Editing a nanobody against an S4 domain-containing protein

The target, from Aneurinibacillus thermoaerophilus: MNILAVLTQTGMCPTHGEARRMVFQGAVKVDKELTNNPDLRLQDGIYEVSVGIKKNCILKICGGQLASFFPRKAGR

The starting nanobody: QVQLVESGGGLVQAGGSLRLSCTASGYTGSFNMMAWYRQAPGKERELVAAIVRGGLAGYADSVKGRFTISRDNTKNTVSLQMDSLKPEDTAVYYCNADKNWSTDDPEFDFWGQGTQVTVSS

In silico complex, binder last:
Amino acid sequence: MNILAVLTQTGMCPTHGEARRMVFQGAVKVDKELTNNPDLRLQDGIYEVSVGIKKNCILKICGGQLASFFPRKAGR
Amino acid sequence: QVQLVESGGGLVQAGGSLRLSCTASGYTGSFNMMAWYRQAPGKERELVAAIVRGGLAGYADSVKGRFTISRDNTKNTVSLQMDSLKPEDTAVYYCNADKNWSTDDPEFDFWGQGTQVTVSS
């Protein structure tokens, strides 16, 4: 599954263009490793994905699609 | 001014069902994410389920297969169908609505006052 589709379908980025810019700017991490490749494809599996310092989730890819996600937000 | 109002809580026997509902007023847009959290006495608040504008949902492991989250974007309503309830599900349940994946920002991240769910054995 393409990283930009991940970012837009979770709503972590509002648009494909914003997702692409955030990847190029080094704001996107997958399993805590920075990526600057907007063509990155994630195989099926479970990943931690972040945008900047505040947006974080655990997500599952199954059959090349997002099967679920779990946002990691601080708070009560 | 955004206000979230929960309803549908109450007392139920183990194995029973409840449906929680939460409606946001004072906002005409569609929230990026809506969610249900819960807090049992002496425990930290935990995420139960979340759903984004496009319908992608996620669940805590402890509720998968028993709870179903849904939303109506035109009414800014989020619901939680809770089936096969257990005493461990006893908690105050809080509605959350978020404009932009914010954390604890009152301009973007809104909370209801909570509704009590009590599951007796």

The site on the target takes in helix residues Q9 and T10, the adjoining loop at G11 and M12, the stretch from K54 to C57, and a strand from L66 to P71 that leads into a loop at R72 and K73. Numbering runs sequentially along each chain, with no antibody scheme.

Nothing here is measured: structures and outcomes alike are computed predictions. Each round edits the parent, meaning the best binder so far, and edits carry forward only when the variant becomes the new parent.

Would you expect Y to S at position 59, with D to Y at position 109, to loosen the binder's hold?

Result: No, the predicted hold tightens, and this becomes the parent. In CDR2, Y59 only grazes target F69 and F70, and the smaller serine still grazes F70. In CDR3, position 109 trades a salt bridge with target K73 for tyrosine packing against that lysine. The salt bridge seems dispensable, though either edit could supply the gain.

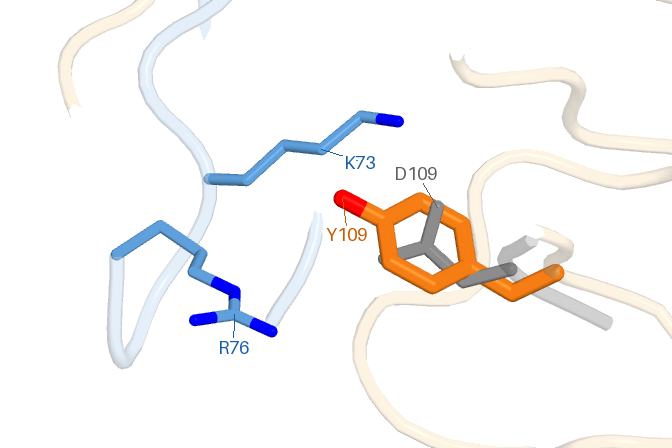
D to Y at position 109 near target K73 and R76, with the old side chain gray, the new one orange and target residues blue. Dashes in these pictures mark polar contacts in a single prediction; the discussion ignores those that don't recur across predictions.

Is N to S at position 32, with T to P at position 103, deleterious to binding?

Result: Yes, it is predicted to be deleterious. N32 in CDR1 rests against target G11 and hydrogen-bonds to its backbone, whereas serine hardly reaches it. In CDR3, proline gives up threonine's packing against target K73 and only brushes K54. Binder W101 also loses touch with target N56, so proline may be bending the loop unfavorably.

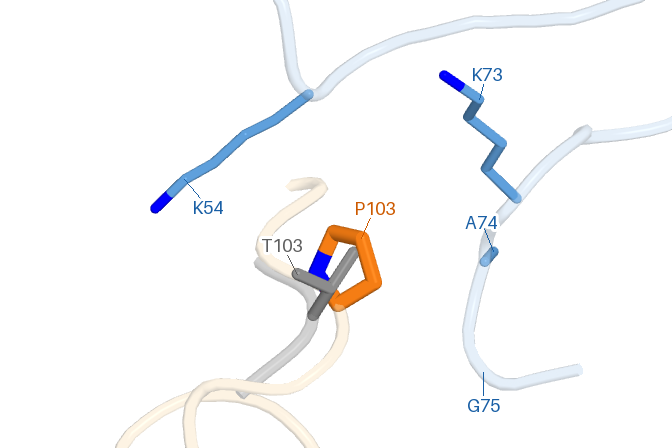
T to P at position 103, with target K54, K73, A74 and G75.

Can you tell me whether N to D at position 32, with L to V at position 56, affects binding?

Result: It seems to: predicted binding weakens sharply, and no reliable pose emerges. Aspartate brings a negative charge up to the target's G11 backbone. Valine shortens a CDR2 side chain that lies across target L66, S68 and F69. Either could be costly.

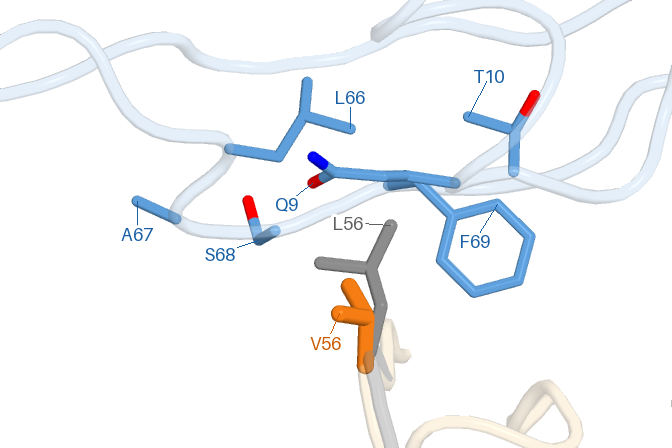
L to V at position 56, overlaid on the parent's pose, with target L66, S68 and F69.

Should W to Y at position 101, with Y to W at position 109, loosen the hold?

Result: Yes, the modelled hold loosens greatly, leaving the pose uncertain. W101 in CDR3 hydrogen-bonds to the target's T10 backbone and nestles among G11, M12, K55, N56, F69 and P71. Tyrosine is smaller and places its donor differently. That probably matters more than a larger ring beside target K73, but the edits are not separated.

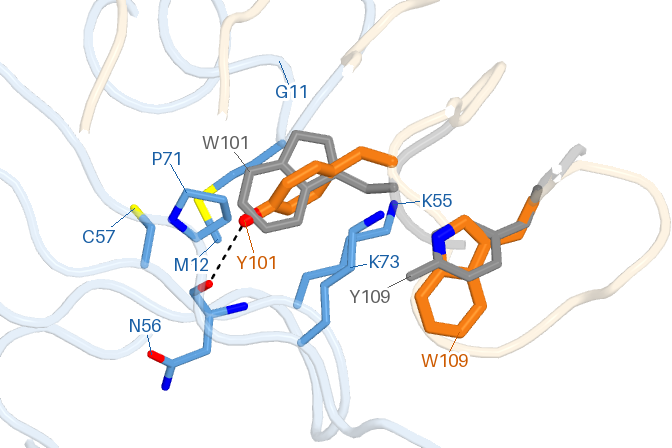
W to Y at position 101 and Y to W at position 109, with target M12, K55, P71 and K73.

Is L to G at position 56, with D to Y at position 104, harmful to binding?

Result: Yes, it is predicted to be very harmful, with no dependable placement of the binder. Glycine removes the whole side chain covering target L66, S68 and F69. D104 in CDR3 only skims target K54, so the lost leucine is the likelier cause.

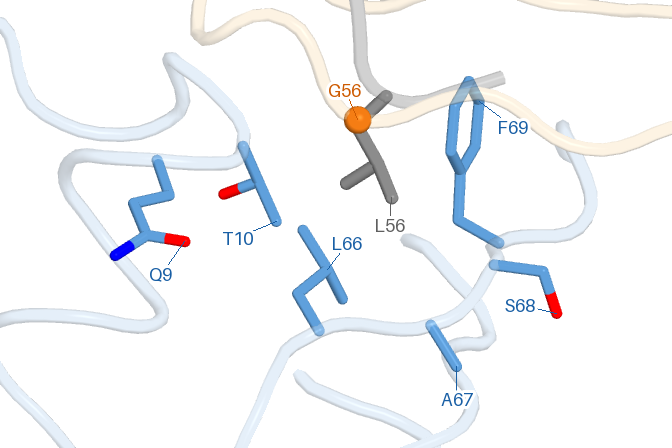
L to G at position 56, with target L66, S68 and F69.

Does D to V at position 104, with Y to R at position 109, affect binding?

Result: It seems to: computed binding weakens. Neither new residue keeps a steady contact, so the touch on target K54 and the packing against K73 both go, although binder W101 gains target C57. Removing an acid and adding a base near these lysines plausibly makes a poorer charge match.

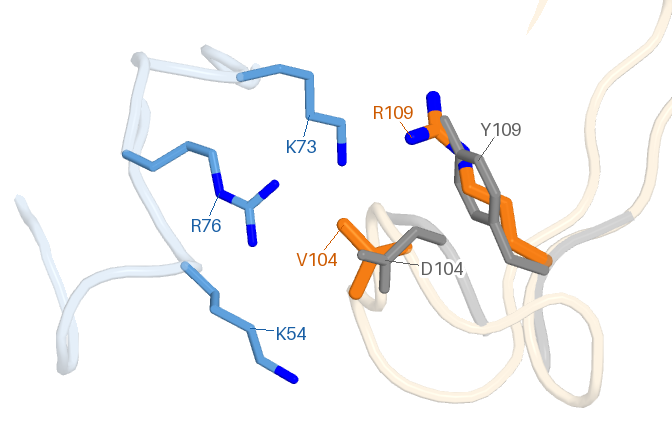
D to V at position 104 and Y to R at position 109, with target K54, K73 and R76.

Would you expect N to V at position 32 to loosen the hold?

Result: No, it is predicted to tighten it, and the variant becomes the parent. Valine gives up the hydrogen bond to the target's G11 backbone but still sits against that residue. Glycine leaves a flat, exposed patch of backbone, which a compact nonpolar group may cover better than an amide that must shed water.

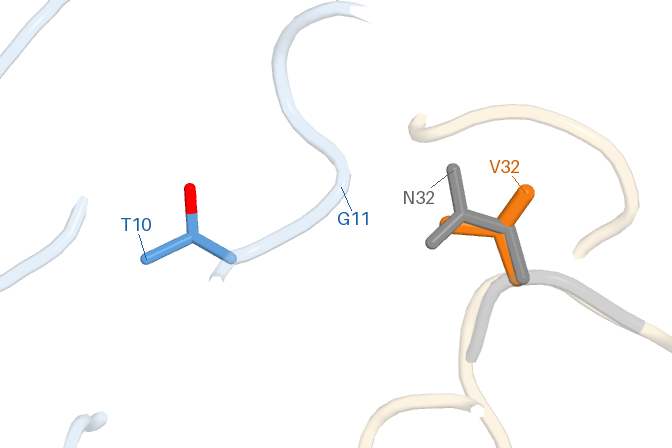
N to V at position 32, with target T10 and G11.

Is V to H at position 52 deleterious to binding?

Result: Yes, severely so in the prediction, which finds no convincing pose. V52 in CDR2 leans on the ring of target F69. This edit acts alone, and it suggests that the spot has little tolerance for a larger, polar ring.

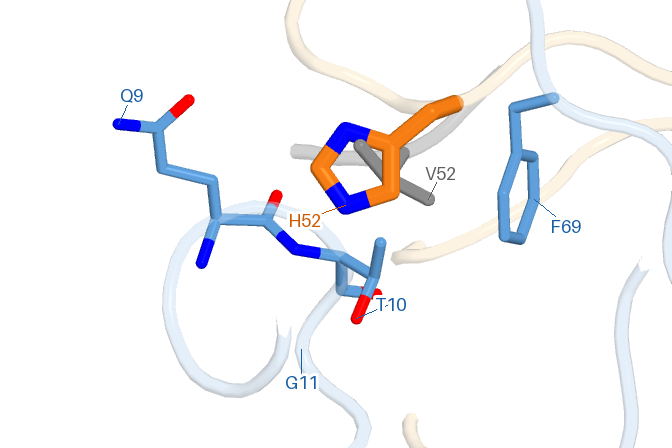
V to H at position 52, with target Q9, T10, G11 and F69.

Can you tell me whether S to F at position 59, with W to Y at position 101, affects binding?

Result: It seems to: predicted binding falls steeply and the pose is unresolved. Phenylalanine adds bulk where serine just brushes target F70. Tyrosine again replaces the tryptophan that links the target's T10 backbone to F69 and P71, making it the shared suspect with round 4.

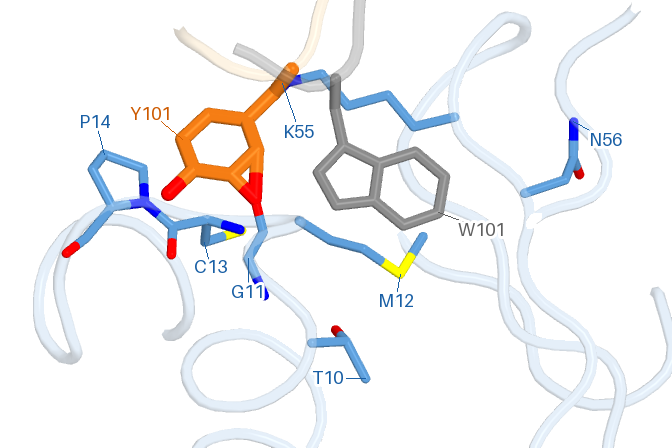
W to Y at position 101, with target T10, G11, M12 and K55.

Should G to N at position 58, with W to L at position 101, loosen the hold?

Result: Yes, the computed hold is far looser, with no trustworthy pose. G58 in CDR2 pairs backbone to backbone with target F69, and a side chain might crowd that pairing. Leucine offers neither tryptophan's broad face nor its donor for target T10.

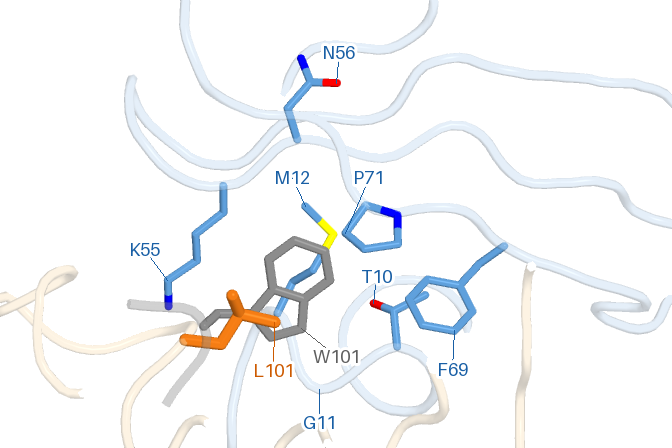
W to L at position 101, overlaid on the parent's pose, with target T10, M12, F69 and P71.

Is L to R at position 56, with N to E at position 100, harmful to binding?

Result: Yes, predicted binding suffers heavily, and the binder has no settled position. Arginine puts a charge where leucine meets nonpolar target L66 and F69. N100 in CDR3 lightly touches target K55, and any attraction glutamate offers that lysine does not rescue the pair.

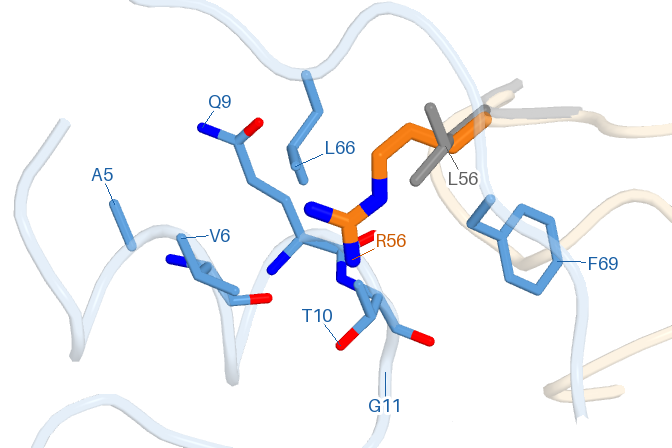
L to R at position 56, overlaid on the parent's pose, with target Q9, T10, L66 and F69.

Does N to Y at position 100, with W to S at position 101, affect binding?

Result: It seems to: modelled binding weakens greatly, without a credible pose. Serine is far too small to span the space from target M12 to P71. An aromatic ring one position earlier, where asparagine only skims target K55, apparently cannot stand in.

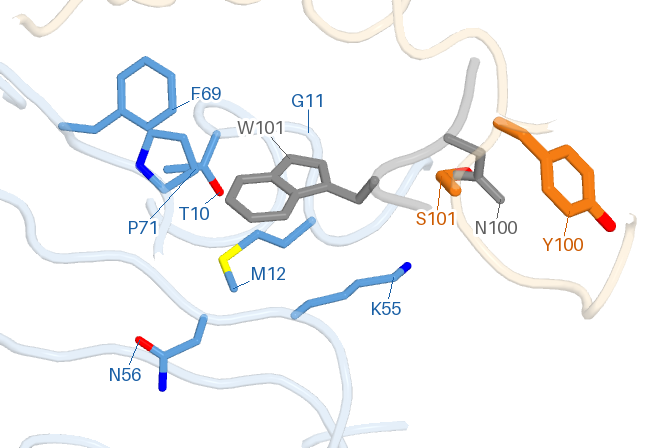
N to Y at position 100 and W to S at position 101, overlaid on the parent's pose, with target M12, K55 and P71.

Would you expect L to F at position 56, with S to Y at position 59, to loosen the hold?

Result: Yes, the predicted hold is much looser and the pose doubtful. Tyrosine near target F70 merely restores the starting residue. That points tentatively to phenylalanine, whose rigid ring may fit against target L66, S68 and F69 less well than branched leucine.

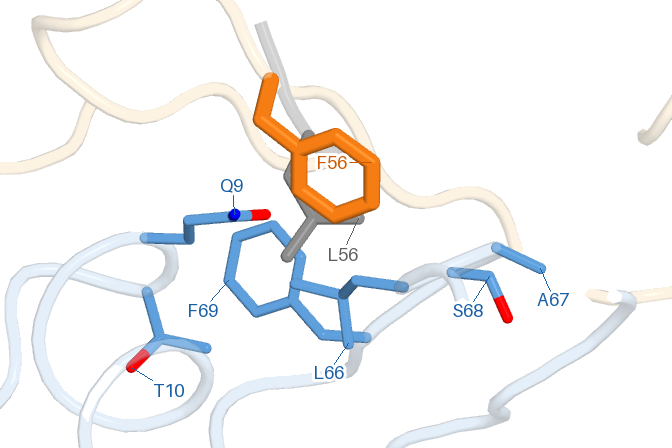
L to F at position 56, with target L66, S68 and F69.

Is L to N at position 56, with N to Y at position 100, deleterious to binding?

Result: Yes, strongly so by prediction, with no firm pose. Asparagine is near leucine in size but polar, probably a poor partner for target L66 and F69. The tyrosine replacing a faint contact with target K55 could also contribute.

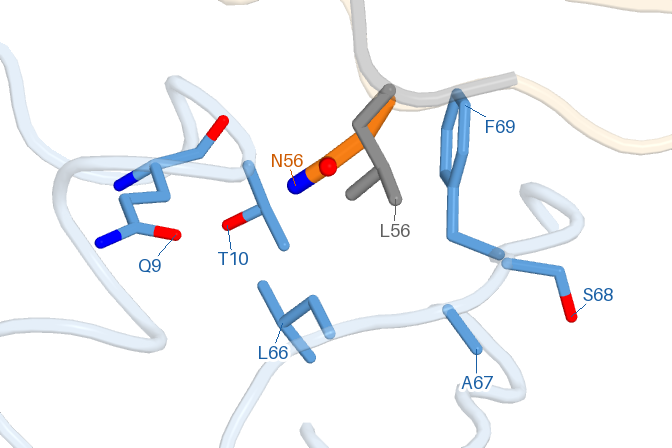
L to N at position 56, overlaid on the parent's pose, with target L66, S68 and F69.

Can you tell me whether V to T at position 52, with L to R at position 56, affects binding?

Result: It seems to: computed binding drops sharply, and no pose can be trusted. Both original side chains touch target F69. Threonine keeps valine's shape but adds a hydroxyl, and arginine adds charge, so the pair likely spoils the nonpolar cover over that ring.

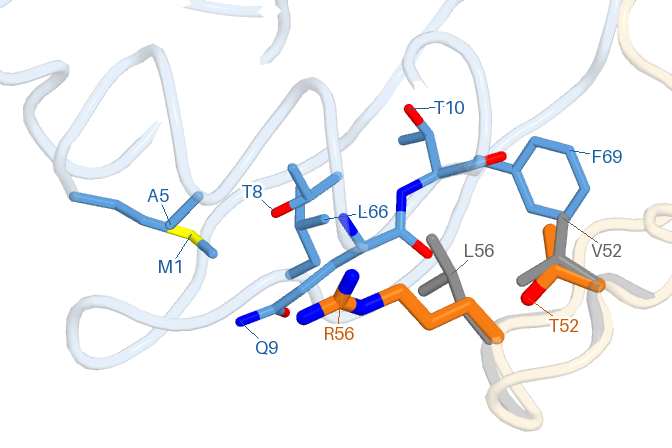
V to T at position 52 and L to R at position 56, overlaid on the parent's pose, with target T10, L66 and F69.

Should G to S at position 54, with Y to V at position 109, loosen the hold?

Result: No, the modelled hold tightens, giving a new parent. In CDR2, serine hydrogen-bonds to the target's Q9 backbone where glycine has no lasting contact, and binder V52 now also reaches target T10. Neither this parent's Y109 nor the valine touches the target steadily. The contacts favor serine as the explanation, though it is not tested alone.

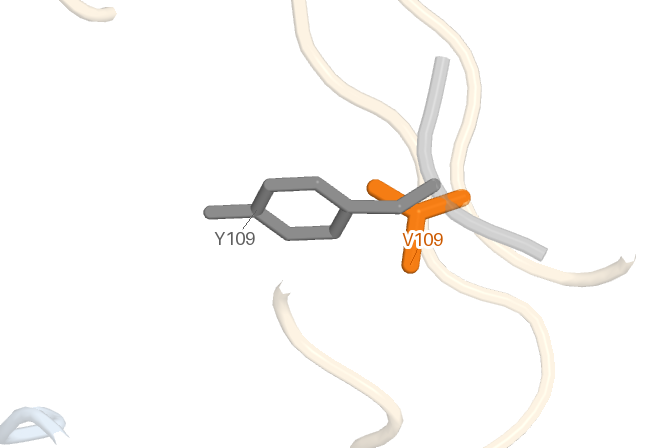
Y to V at position 109, with no target residue near enough to be drawn.

Is L to F at position 56, with A to T at position 57, harmful to binding?

Result: Yes, it is predicted to be very harmful. Phenylalanine keeps target L66 and F69 but exchanges S68 for Q9. Next to it in CDR2, position 57 loses its backbone pairing with target F69 and only grazes A67, S68 and F69, while binder W101 loses target N56. The ring may be prying the paired backbones apart.

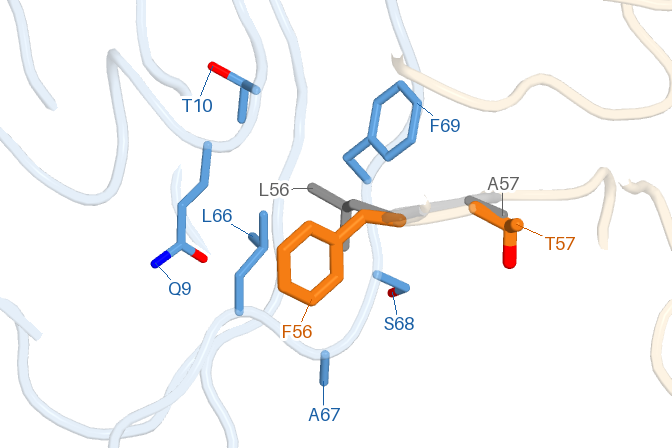
L to F at position 56 and A to T at position 57, with target Q9, L66, S68 and F69.

Does M to F at position 33, with W to F at position 101, affect binding?

Result: It seems to: predicted binding is far weaker, with no assured pose. Flexible M33 in CDR1 fits against target F69 and P71, where a stiff ring may clash. Phenylalanine at position 101 stays aromatic but cannot hydrogen-bond to the target's T10 backbone.

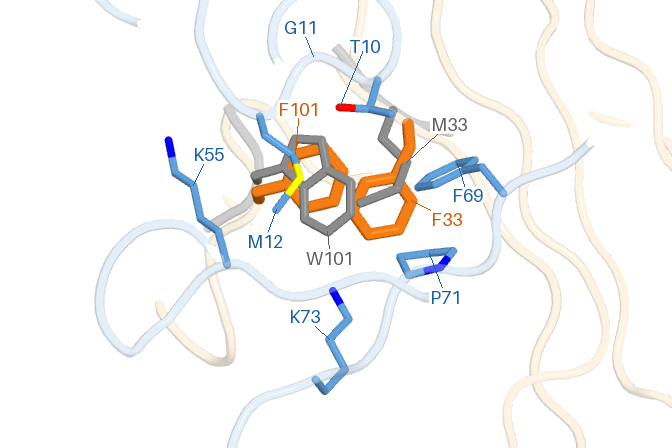
M to F at position 33 and W to F at position 101, with target T10, M12, F69 and P71.

Would you expect A to T at position 57, with T to Q at position 103, to loosen the hold?

Result: No, the predicted hold tightens, and both edits are kept. Threonine at position 57 preserves the backbone pairing with target F69, which casts further suspicion on phenylalanine in round 17. Where T103 only brushes target K54, the longer glutamine hydrogen-bonds to the backbones of K54 and R72, and binder D104 gains a salt bridge with target K73. These new links plausibly explain the gain, though the edits come together.

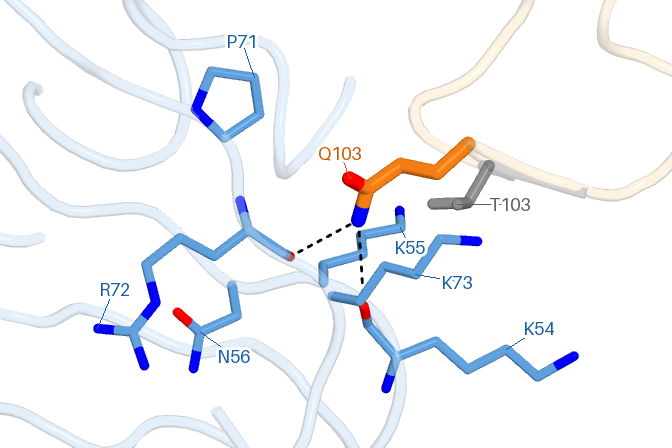
T to Q at position 103, with target K54, R72 and K73.

That variant is the best overall, with a confidently modelled interface and far better predicted binding than the start. It carries V32, S54, T57, S59, Q103 and V109.

Its sequence: QVQLVESGGGLVQAGGSLRLSCTASGYTGSFVMMAWYRQAPGKERELVAAIVRSGLTGSADSVKGRFTISRDNTKNTVSLQMDSLKPEDTAVYYCNADKNWSQDDPEFVFWGQGTQVTVSS

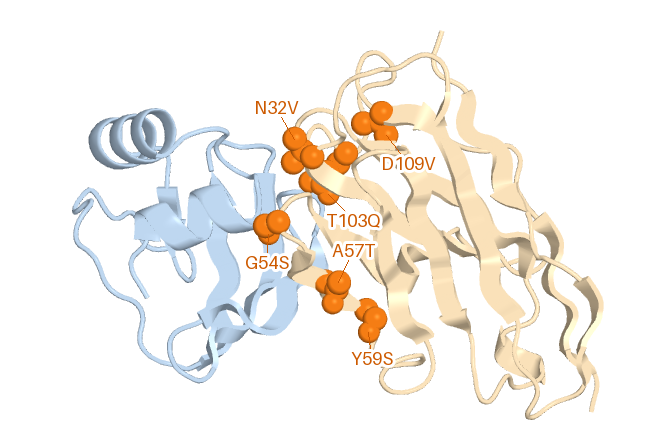
The whole final complex, target pale blue and binder pale orange, with side chains that differ from the start as orange spheres.

The predictions favor a nonpolar cover over target F69, F70 and P71, supplied by binder M33, V52 and L56, with A50 and framework residues L47 and A60. They also favor keeping the backbone pairing between position 57 and target F69. Binder W101 makes the broadest contact, combining a large ring with a hydrogen bond to the target's T10 backbone. Every variant replacing W101 or L56 fares far worse, although each includes a second edit.

Around that core, the predictions favor a compact nonpolar side chain at position 32 against target G11, and polar groups that reach exposed target backbone: serine at position 54 for Q9, and glutamine at position 103 for K54 and R72. An acid at position 104 suits target K73, while position 109 needs no direct contact.

They argue against histidine at position 52 and, less certainly, against changing the size or polarity of L56, shrinking W101, placing proline at position 103, or adding positive charge near the target's lysines.